# Reading the interface between a minibinder and a Streblomastix protein

The target is a putative thioesterase domain-containing protein from Streblomastix strix.

Target sequence, possibly a single domain: MNNSVEAMRIANIEIQNEEQCIFCNVWIPIEPITNQHGSAFGGSIYSLALITGWSLISAELSDHLAVIQEANIKYKRPVIGPFLLAKCIVQRSSEEYSNILKLKNEKIKGKVNIEIKVYSVKAVIQDVNESTAEAEAIMTAKFHAAPCAFH

Starting binder: NEKEEIIKKMKKLLKEIKKLQKELRKAKKKKDKEEEQKVLEEASKAWFEYFQLQFELIYFFSN

Here is the predicted structure of the unmutated complex.
């Protein structure tokens, strides 16, 4: 049985703060997390999507501790790989980005709602256009983020 | 103290990561896929180390 935490050791992670958005992309090969049908195991997809969202929040709110409060995932189609791409984007024009900035600048606790989409891709560094690509799975997640007193 | 050492390492890693993020964007702009892959792998290792330290810091406060 493949462990999705162990798969993160071989993951490629891109986190960027760009003009239009902030995003996190996580690529992993599906081979270590493949079920007997040749697609990624649903539990692993869930965990990797969650870690992707967590990674973006943790990078952007580096002085906060983020923990998952609730998550919902819809499995639309099998993730057949050979690579899984989990993608979390927050547009700078969005209410959620404004909320993240408020939590960061005011150093207060709060909740962060984000969406993570999961795709099958042929290679690492292959990205998708979220507006045209159909995700194989979609997670919505609510994180609780609280300032971490380092003292 | 041990907590301050972890925070110091995390700050150093973030500086390295910011540099790698810039290099990754440059490689994409040049359409140099081989360099993009190389820089992505370096950034991924740095992020993994950063998140490991973050978990250590959280564990330290929990115990």
């Amino acid at each position: 049985m493949n462990n999705s935490v162990e798969a993160m050791r071989i993951a490629n992670i891109e986190i960027q703060n760009e003009e239009q958005c902030i995003f996190c992309n996580v690529w992993i090969p599906i081979e270590p997390i493949t079920n007997q049908h040749g697609s990624a195991f649903g539990g692993s997809i869930y965990s990797l999507a969650l870690i992707t969202g967590w990674s973006l929040i943790s990078a952007e709110l580096s002085d906060h501790l983020a923990v998952i409060q609730e998550a919902n995932i819809k499995y639309k189609r099998p993730v057949i790989g050979p690579f899984l791409l989990a993608k979390c984007i927050v547009q700078r024009s969005s209410e959620e980005y404004s909320n993240i900035l408020k939590l960061k600048n005011e150093k207060i606790k709060g909740k962060v709602n984000i969406e993570i989409k999961v795709y099958s891709v042929k290679a690492v560094i292959q990205d998708v256009n979220e507006s045209t690509a159909e995700a194989e799975a979609i997670m919505t997640a609510k994180f609780h983020a609280a300032p971490c007193a380092f003292h | 103290n041990e907590k301050e050492e972890i925070i110091k390492k995390m700050k150093k890693l973030l500086k390295e990561i910011k540099k790698l993020q810039k290099e990754l964007r440059k490689a994409k702009k040049k359409k140099d896929k081989e360099e993009e892959q190389k820089v992505l792998e370096e950034a991924s290792k740095a992020w993994f180390e950063y998140f490991q330290l973050q978990f250590e810091l959280i564990y330290f406060f929990s115990n």

Nothing here is measured in a lab: every structure and outcome is a computed prediction.

## The binder's first helix

Q: Binder K3 rests on the target's F150, while K19 has no lasting contact. Does replacing K to E at position 3 and K to I at position 19 do anything to predicted binding?

A: Not really, it's neutral, and the starting design remains the running best. Neither new residue holds a contact, so K3's touch on F150 seems dispensable.

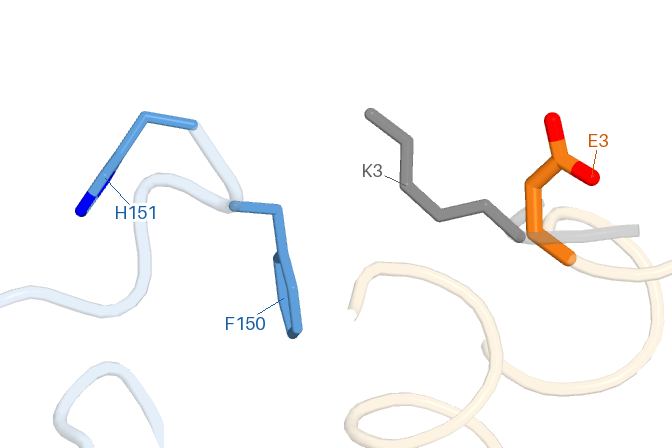
K to E at position 3 near target F150 and H151, with the old side chain gray, the new one orange and target residues blue. These views use one predicted model apiece and draw its polar contacts as dashes; the description keeps to bonds found in a majority of the models.

Q: Binder I7 lies against target F150, and Q21 hydrogen-bonds with target Q16 and the backbone of I15. How do I to V at position 7 and Q to R at position 21 look for binding?

A: Poor; predicted binding deteriorates sharply, and no reliable pose emerges. Arginine may be unable to reproduce glutamine's hydrogen bonds, though the shorter valine could also contribute.

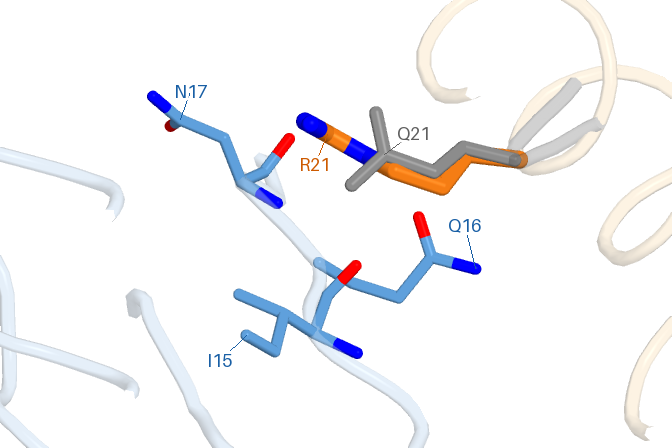
Q to R at position 21, overlaid on the earlier pose, with target I15, Q16 and N17.

## The second helix at the target's N12

Q: Binder L40 nestles among target N12, E14, W27 and I125, and S44 hydrogen-bonds to N12 and the backbone of I13. Would a variant with L to F at position 40 and S to A at position 44 bind weaker than the running best, or stronger?

A: Much weaker, the prediction says, with no dependable placement. The ring may crowd leucine's niche, and alanine lacks serine's hydrogen-bonding hydroxyl.

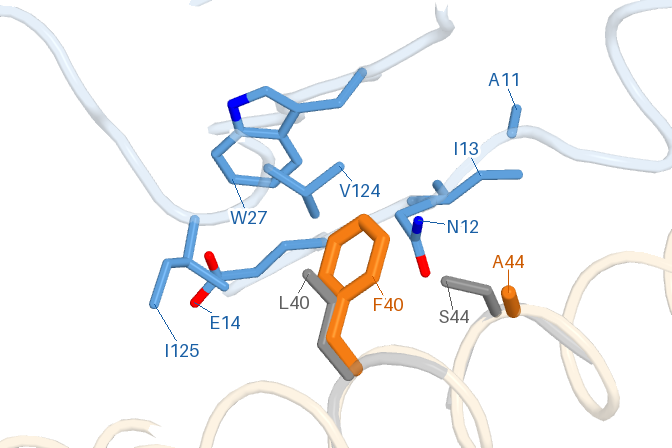
The replacements at 40 and 44, overlaid on the earlier pose, with target N12, I13, E14 and W27.

Q: Binder K3 touches target F150, L40 fills its niche, and F55 has no stable partner. With K to R at position 3, L to F at position 40 and F to W at position 55, would the binder hold on more firmly?

A: No, far less firmly, by prediction. R3 leaves F150, and W55 reaches target N2 and V5. F40 trades target E14 for V124, while binder S44 loses its bond to N12 and Q54 gains one to target S58. Both F40 variants suffer, suggesting a poor fit without isolating it.

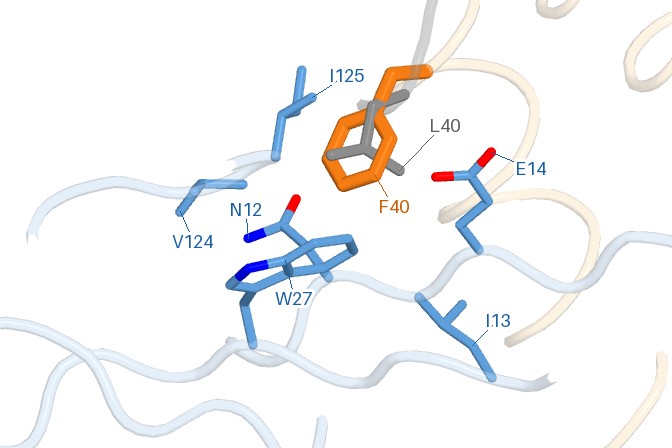
L to F at position 40, with target N12, E14, W27, V124 and I125.

## The face opposite the target's W54

Q: Binder E36 touches target I125, F51 covers target I15, W54 and S55, and Q54 leans on W54. How does a variant with E to D at position 36, F to W at position 51 and Q to M at position 54 fare?

A: It fares far worse in the prediction, which yields no trustworthy pose. Tryptophan may be too bulky here, but its effect cannot be separated from the others.

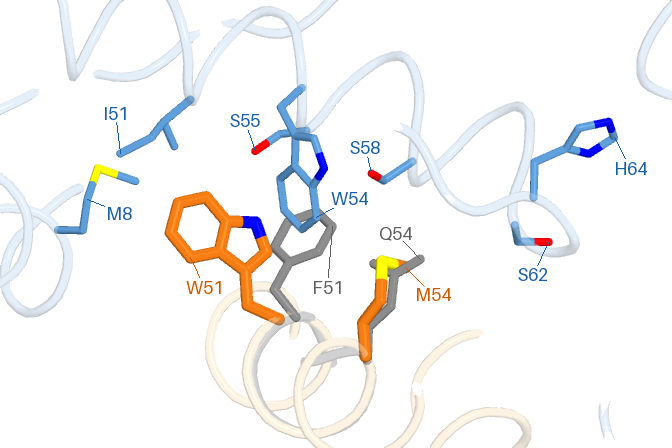
The replacements at 51 and 54, overlaid on the earlier pose, with target W54, S55 and S58.

Q: Binder E41 only grazes target N12, while F51 sits on the W54 patch. Do E to L at position 41 and F to H at position 51 do anything to binding?

A: Yes, they greatly weaken predicted binding, leaving the pose uncertain. Polar histidine plausibly suits this largely greasy patch poorly, though L41 may share the blame.

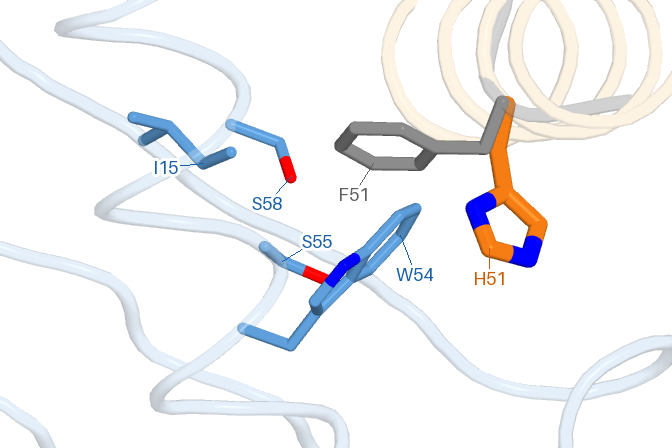
F to H at position 51, overlaid on the earlier pose, with target I15, W54, S55 and S58.

Q: Binder F51 contacts target I15, W54 and S55, and L57 contacts F150. How do F to M at position 51 and L to G at position 57 look?

A: Poor; predicted binding deteriorates. The binder docks differently, with M51 on target S47, L50 and I51, and G57 out of contact. Glycine removes a hydrophobic side chain and tends to loosen helices, which might explain the shift.

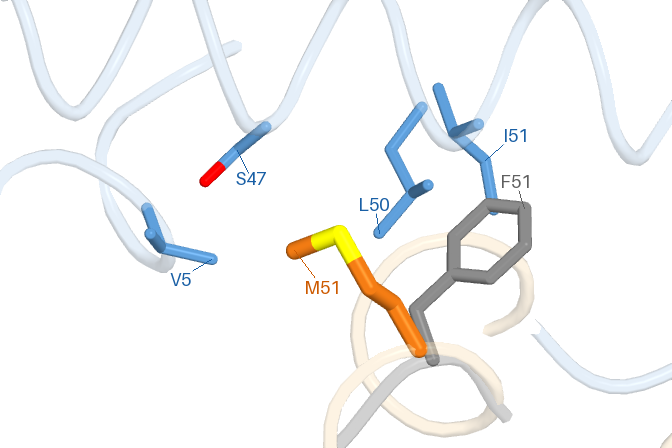
F to M at position 51, with the earlier binder overlaid on the variant's pose, near target S47, L50 and I51.

Q: Binder K3 meets target F150, F51 meets the W54 patch, and F55 has no regular contact. Would K to A at position 3, F to L at position 51 and F to A at position 55 make binding weaker or stronger?

A: Much weaker, most likely, and no convincing pose is predicted. Shrinking all three side chains may leave this design too little packing surface.

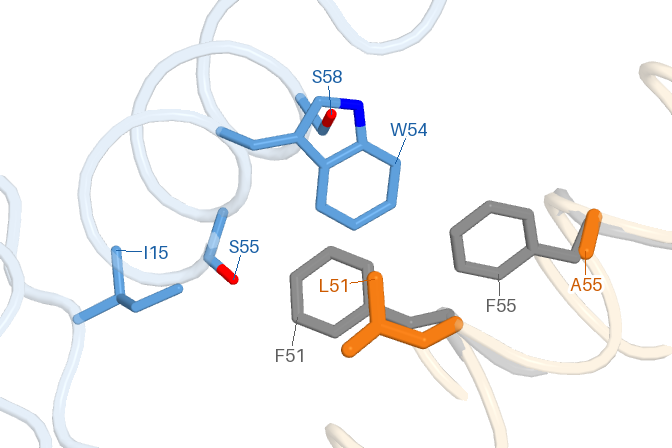
The replacements at 51 and 55, overlaid on the earlier pose, with target I15, W54, S55 and S58.

Q: Binder Q37 touches target I125, W47 spans target I13, I15 and A59, and Y50 brushes target S62. With Q to L at position 37, W to I at position 47 and Y to L at position 50, would the grip be firmer?

A: No, the modelled grip is far looser, and the pose changes. L37 loses contact, I47 lies on target A11, N12 and I13, and L50 finds target I51. Perhaps the smaller side chains cannot replace the broad aromatic surface.

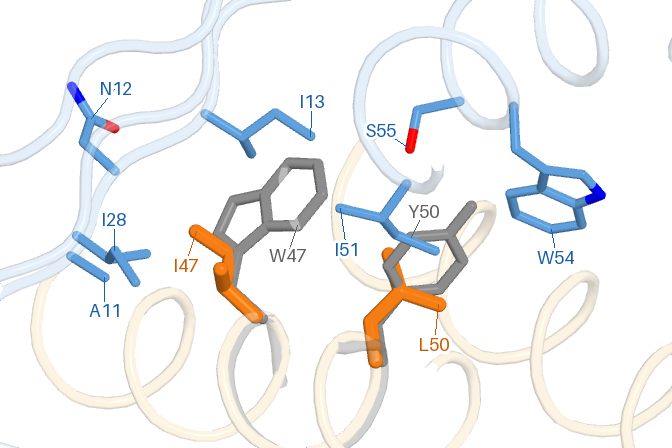
The replacements at 47 and 50, with the earlier binder overlaid on the variant's pose, near target A11, N12, I13 and I51.

## The two ends of the second helix

Q: Binder L57 and F61 both press against target F150. How does a variant with L to Q at position 57 and F to N at position 61 fare?

A: Far worse, as computed, without a settled pose. Polar amides are probably poor substitutes for hydrophobic groups against an aromatic ring.

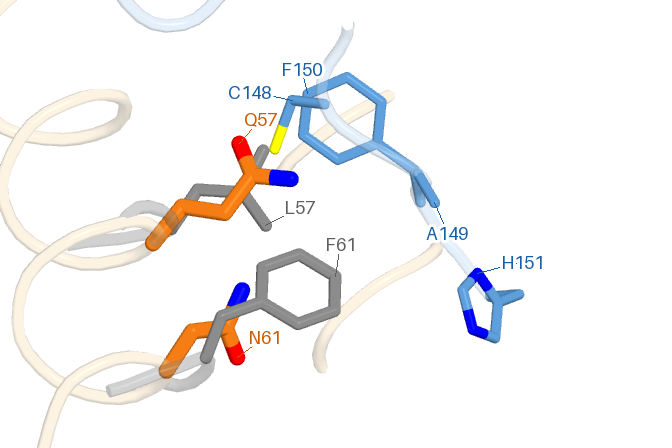
The replacements at 57 and 61, overlaid on the earlier pose, with target C148, A149 and F150.

Q: Binder Q21 bonds with target I15 and Q16, Q37 touches I125, and E41 skims N12. Do Q to D at position 21, Q to S at position 37 and E to S at position 41 affect binding?

A: Yes, predicted binding drops steeply, and no pose is credible. Aspartate is shorter than glutamine and its side chain cannot donate hydrogen bonds. Both variants lacking Q21 suffer, although each carries other replacements.

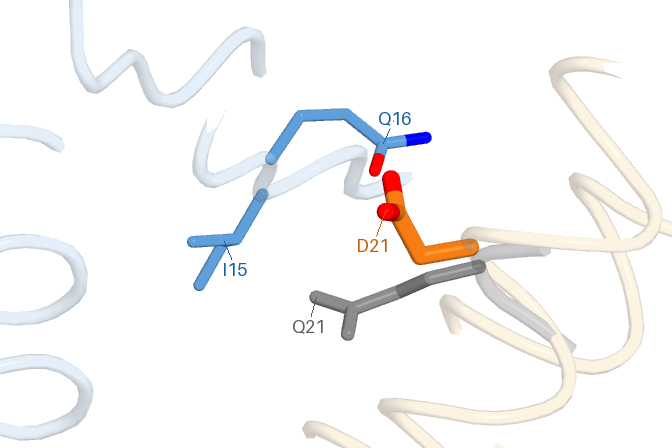
Q to D at position 21, overlaid on the earlier pose, with target I15 and Q16.

Q: Binder K3 touches target F150, E35 has no steady partner, and Q54 rests on target W54. How do K to A at position 3, E to K at position 35 and Q to K at position 54 look?

A: Promising: predicted binding improves, making this the running best. A3 still touches F150, and K35 stays free. K54 lies along target W54, S58 and L65 and hydrogen-bonds to the backbone of S58, L61, S62 and H64. Binder F48, F51 and I58 gain packing, though S44 loses its bond to N12. Lysine's positive tip suits the backbone carbonyls at a target helix's end, a likely but unisolated explanation.

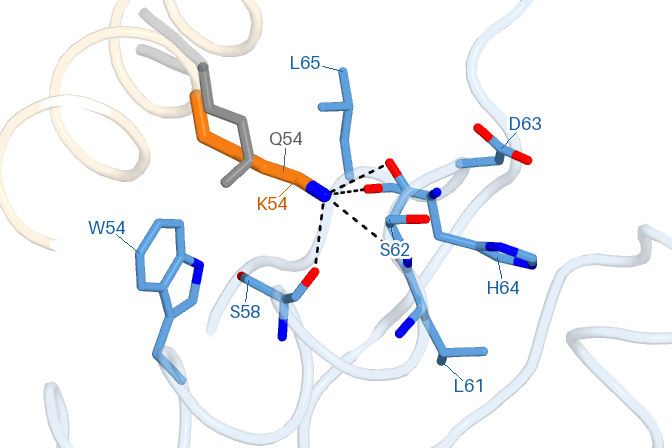
Q to K at position 54, with target W54, S58, L61, S62, H64 and L65.

Q: Binder M10 makes no lasting contact, and E36 touches target I125. Would adding M to Q at position 10 and E to T at position 36 bind weaker or stronger?

A: Stronger, the prediction says, and both carry forward. Q10 stays free and T36 keeps I125, whose greasy side chain may prefer threonine to a charge. Binder Y50 gains a bond to the backbone of target S58, while K54 loses those to S58 and L61. The contacts don't clearly explain the gain.

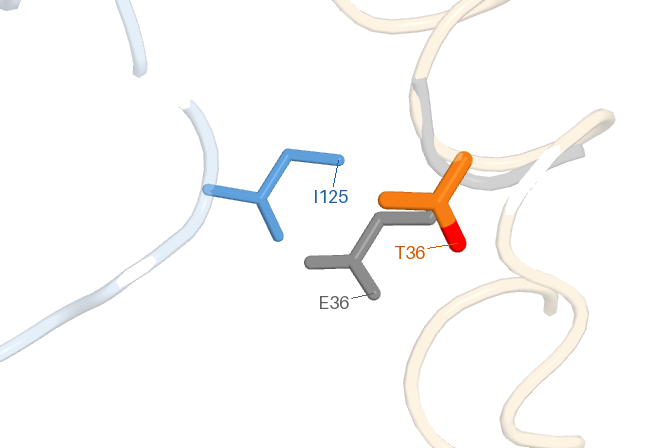
E to T at position 36, with target I125.

Q: Binder F55 now touches target V5 and W54, and F61 covers L65, A149 and F150. With F to L at position 55 and F to M at position 61, would the binder hold more firmly?

A: No, about as firmly as before, by prediction, so neither is kept. L55 retains only W54, and M61 only L65. Neither ring seems essential when another hydrophobic side chain stands in.

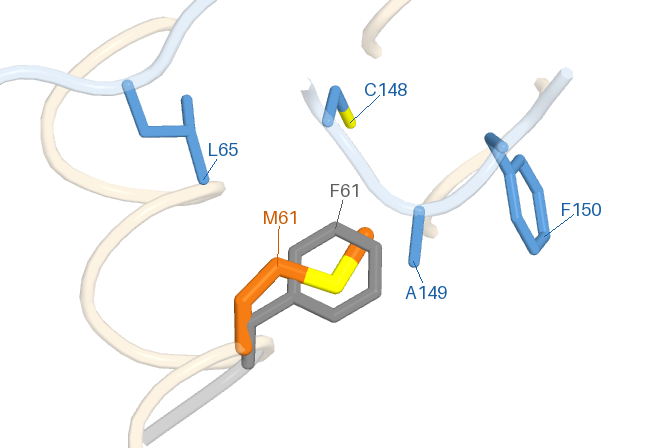
F to M at position 61, with target L65, C148, A149 and F150.

## The strand carrying the target's E14 and Q16

Q: Binder R25 hydrogen-bonds to target Q16, and K28 forms a salt bridge with target E14. How does a variant with R to Q at position 25 and K to N at position 28 fare?

A: It is predicted to fare far worse. The binder shifts, putting Q25 on target A59 and S62, and N28 on I15. The long, positive side chains probably help align it with this strand.

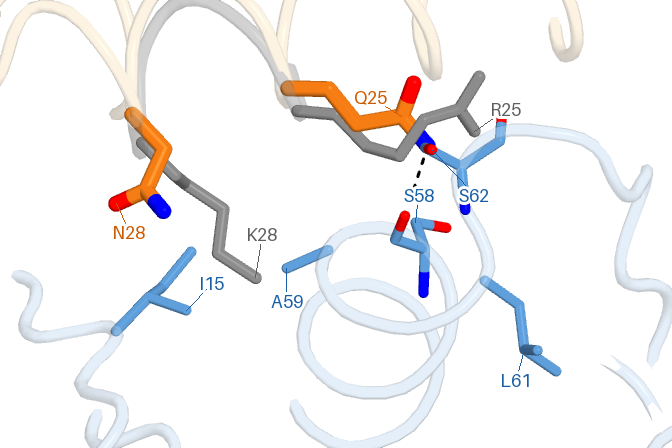
The replacements at 25 and 28, with the earlier binder overlaid on the variant's pose, near target I15, A59 and S62.

Q: Binder L40 contacts target N12, E14 and W27, and F61 contacts L65, A149 and F150. Do L to H at position 40 and F to M at position 61 do anything to binding?

A: Yes, they weaken predicted binding a lot. H40 hydrogen-bonds to N12 and adds target I13 and I125, but binder T36 loses I125. M61 keeps L65 and F150. Since M61 appeared in a neutral variant, histidine is the likelier cause: even with extra contacts, a ring seems unwelcome here.

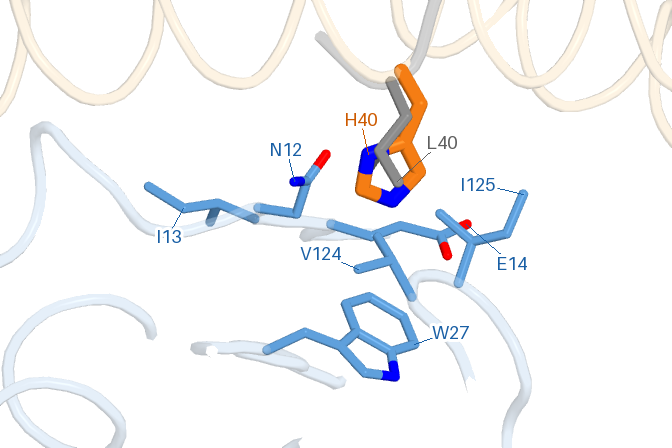
L to H at position 40, with target N12, I13, E14, W27 and I125.

## Around the target's W54 and L65

Q: Binder F51 touches target M8, I15, W54, S55 and S58, and F55 touches V5 and W54. How do F to L at position 51 and F to A at position 55 look in this design?

A: Promising: predicted binding improves, giving a new running best. L51 keeps W54 and S55, while A55 merely skims target N2, V5 and W54. Binder F48 gains target E6, and Y50 settles against S58.

This pair, together with A3, fared far worse on the starting design, so context matters. Perhaps K54 now anchors the helix, letting smaller neighbors seat comfortably, but the replacements at 10, 35 and 36 also separate the two variants.

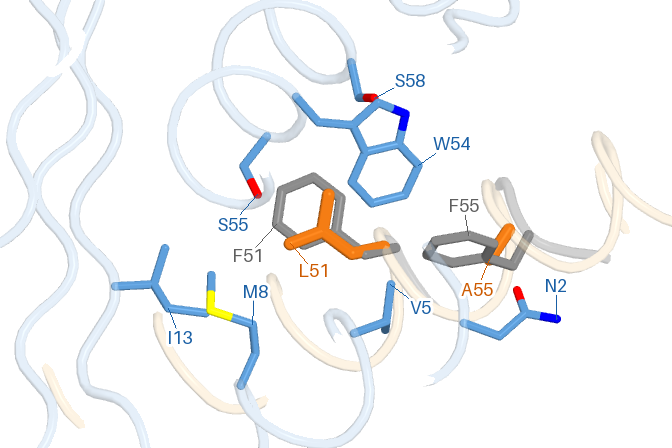
The replacements at 51 and 55, with target V5, M8, W54, S55 and S58.

Q: Binder E4 rests on target F150, E41 grazes N12, and L57 touches L65. Would E to L at position 4, E to R at position 41 and L to A at position 57 bind weaker or stronger?

A: Much weaker, by prediction, with no reliable pose, so none is kept. Every variant that replaces L57 or E41 suffers. Lost hydrophobic packing could explain the former, while E41's slight contact explains little.

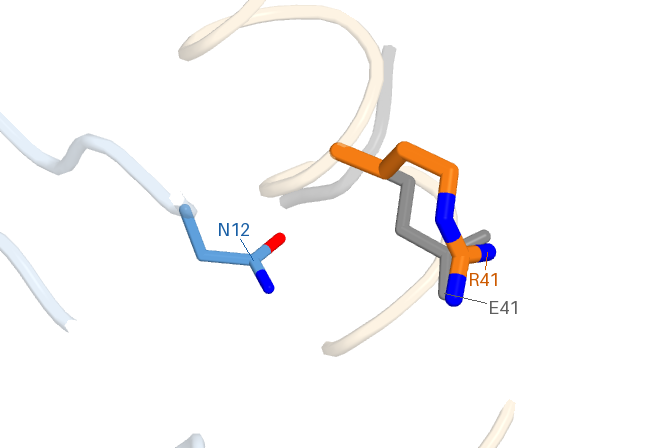
E to R at position 41, overlaid on the earlier pose, with target N12.

## What this target wants

The overall best design carries A3, Q10, K35, T36, L51, K54 and A55. It has a confidently modelled interface and is predicted to bind far better than the start.

Final binder: NEAEEIIKKQKKLLKEIKKLQKELRKAKKKKDKEKTQKVLEEASKAWFEYLQLKAELIYFFSN

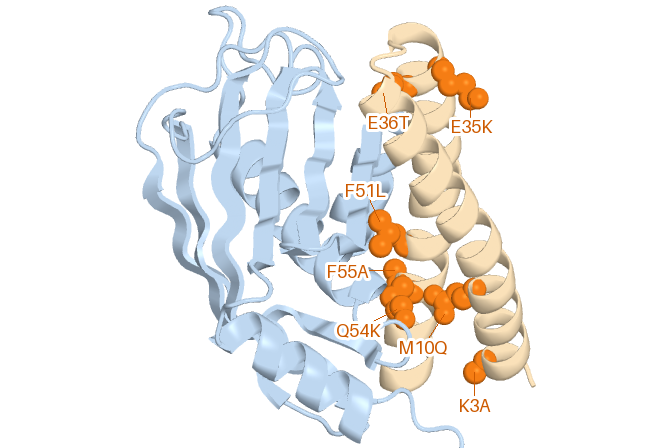
The final complex, with the target pale blue, the binder pale orange and side chains that differ from the start as orange spheres.

The predictions favor polar partners for the target's E14 to Q16 stretch: glutamine at binder position 21, arginine at 25 and lysine at 28. Nearby, they favor leucine at 40 against target W27, serine at 44 bonding to the I13 backbone, and tryptophan at 47 over I13 and I15.

Around target W54, they favor lysine at 54 reaching the backbone of S62 and H64, with binder F48 and Y50 in support. Leucine at 51 and alanine at 55 are favored only alongside the other retained replacements. Binder positions 57, 58 and 61 appear to need hydrophobic side chains against target L65, while position 3 seems more forgiving.

The predictions argue against rings at 40, tryptophan or histidine at 51, small or polar residues at 57, and giving up the polar contacts at 21, 25 and 28. Because the replacements all come in groups, each preference remains an inference.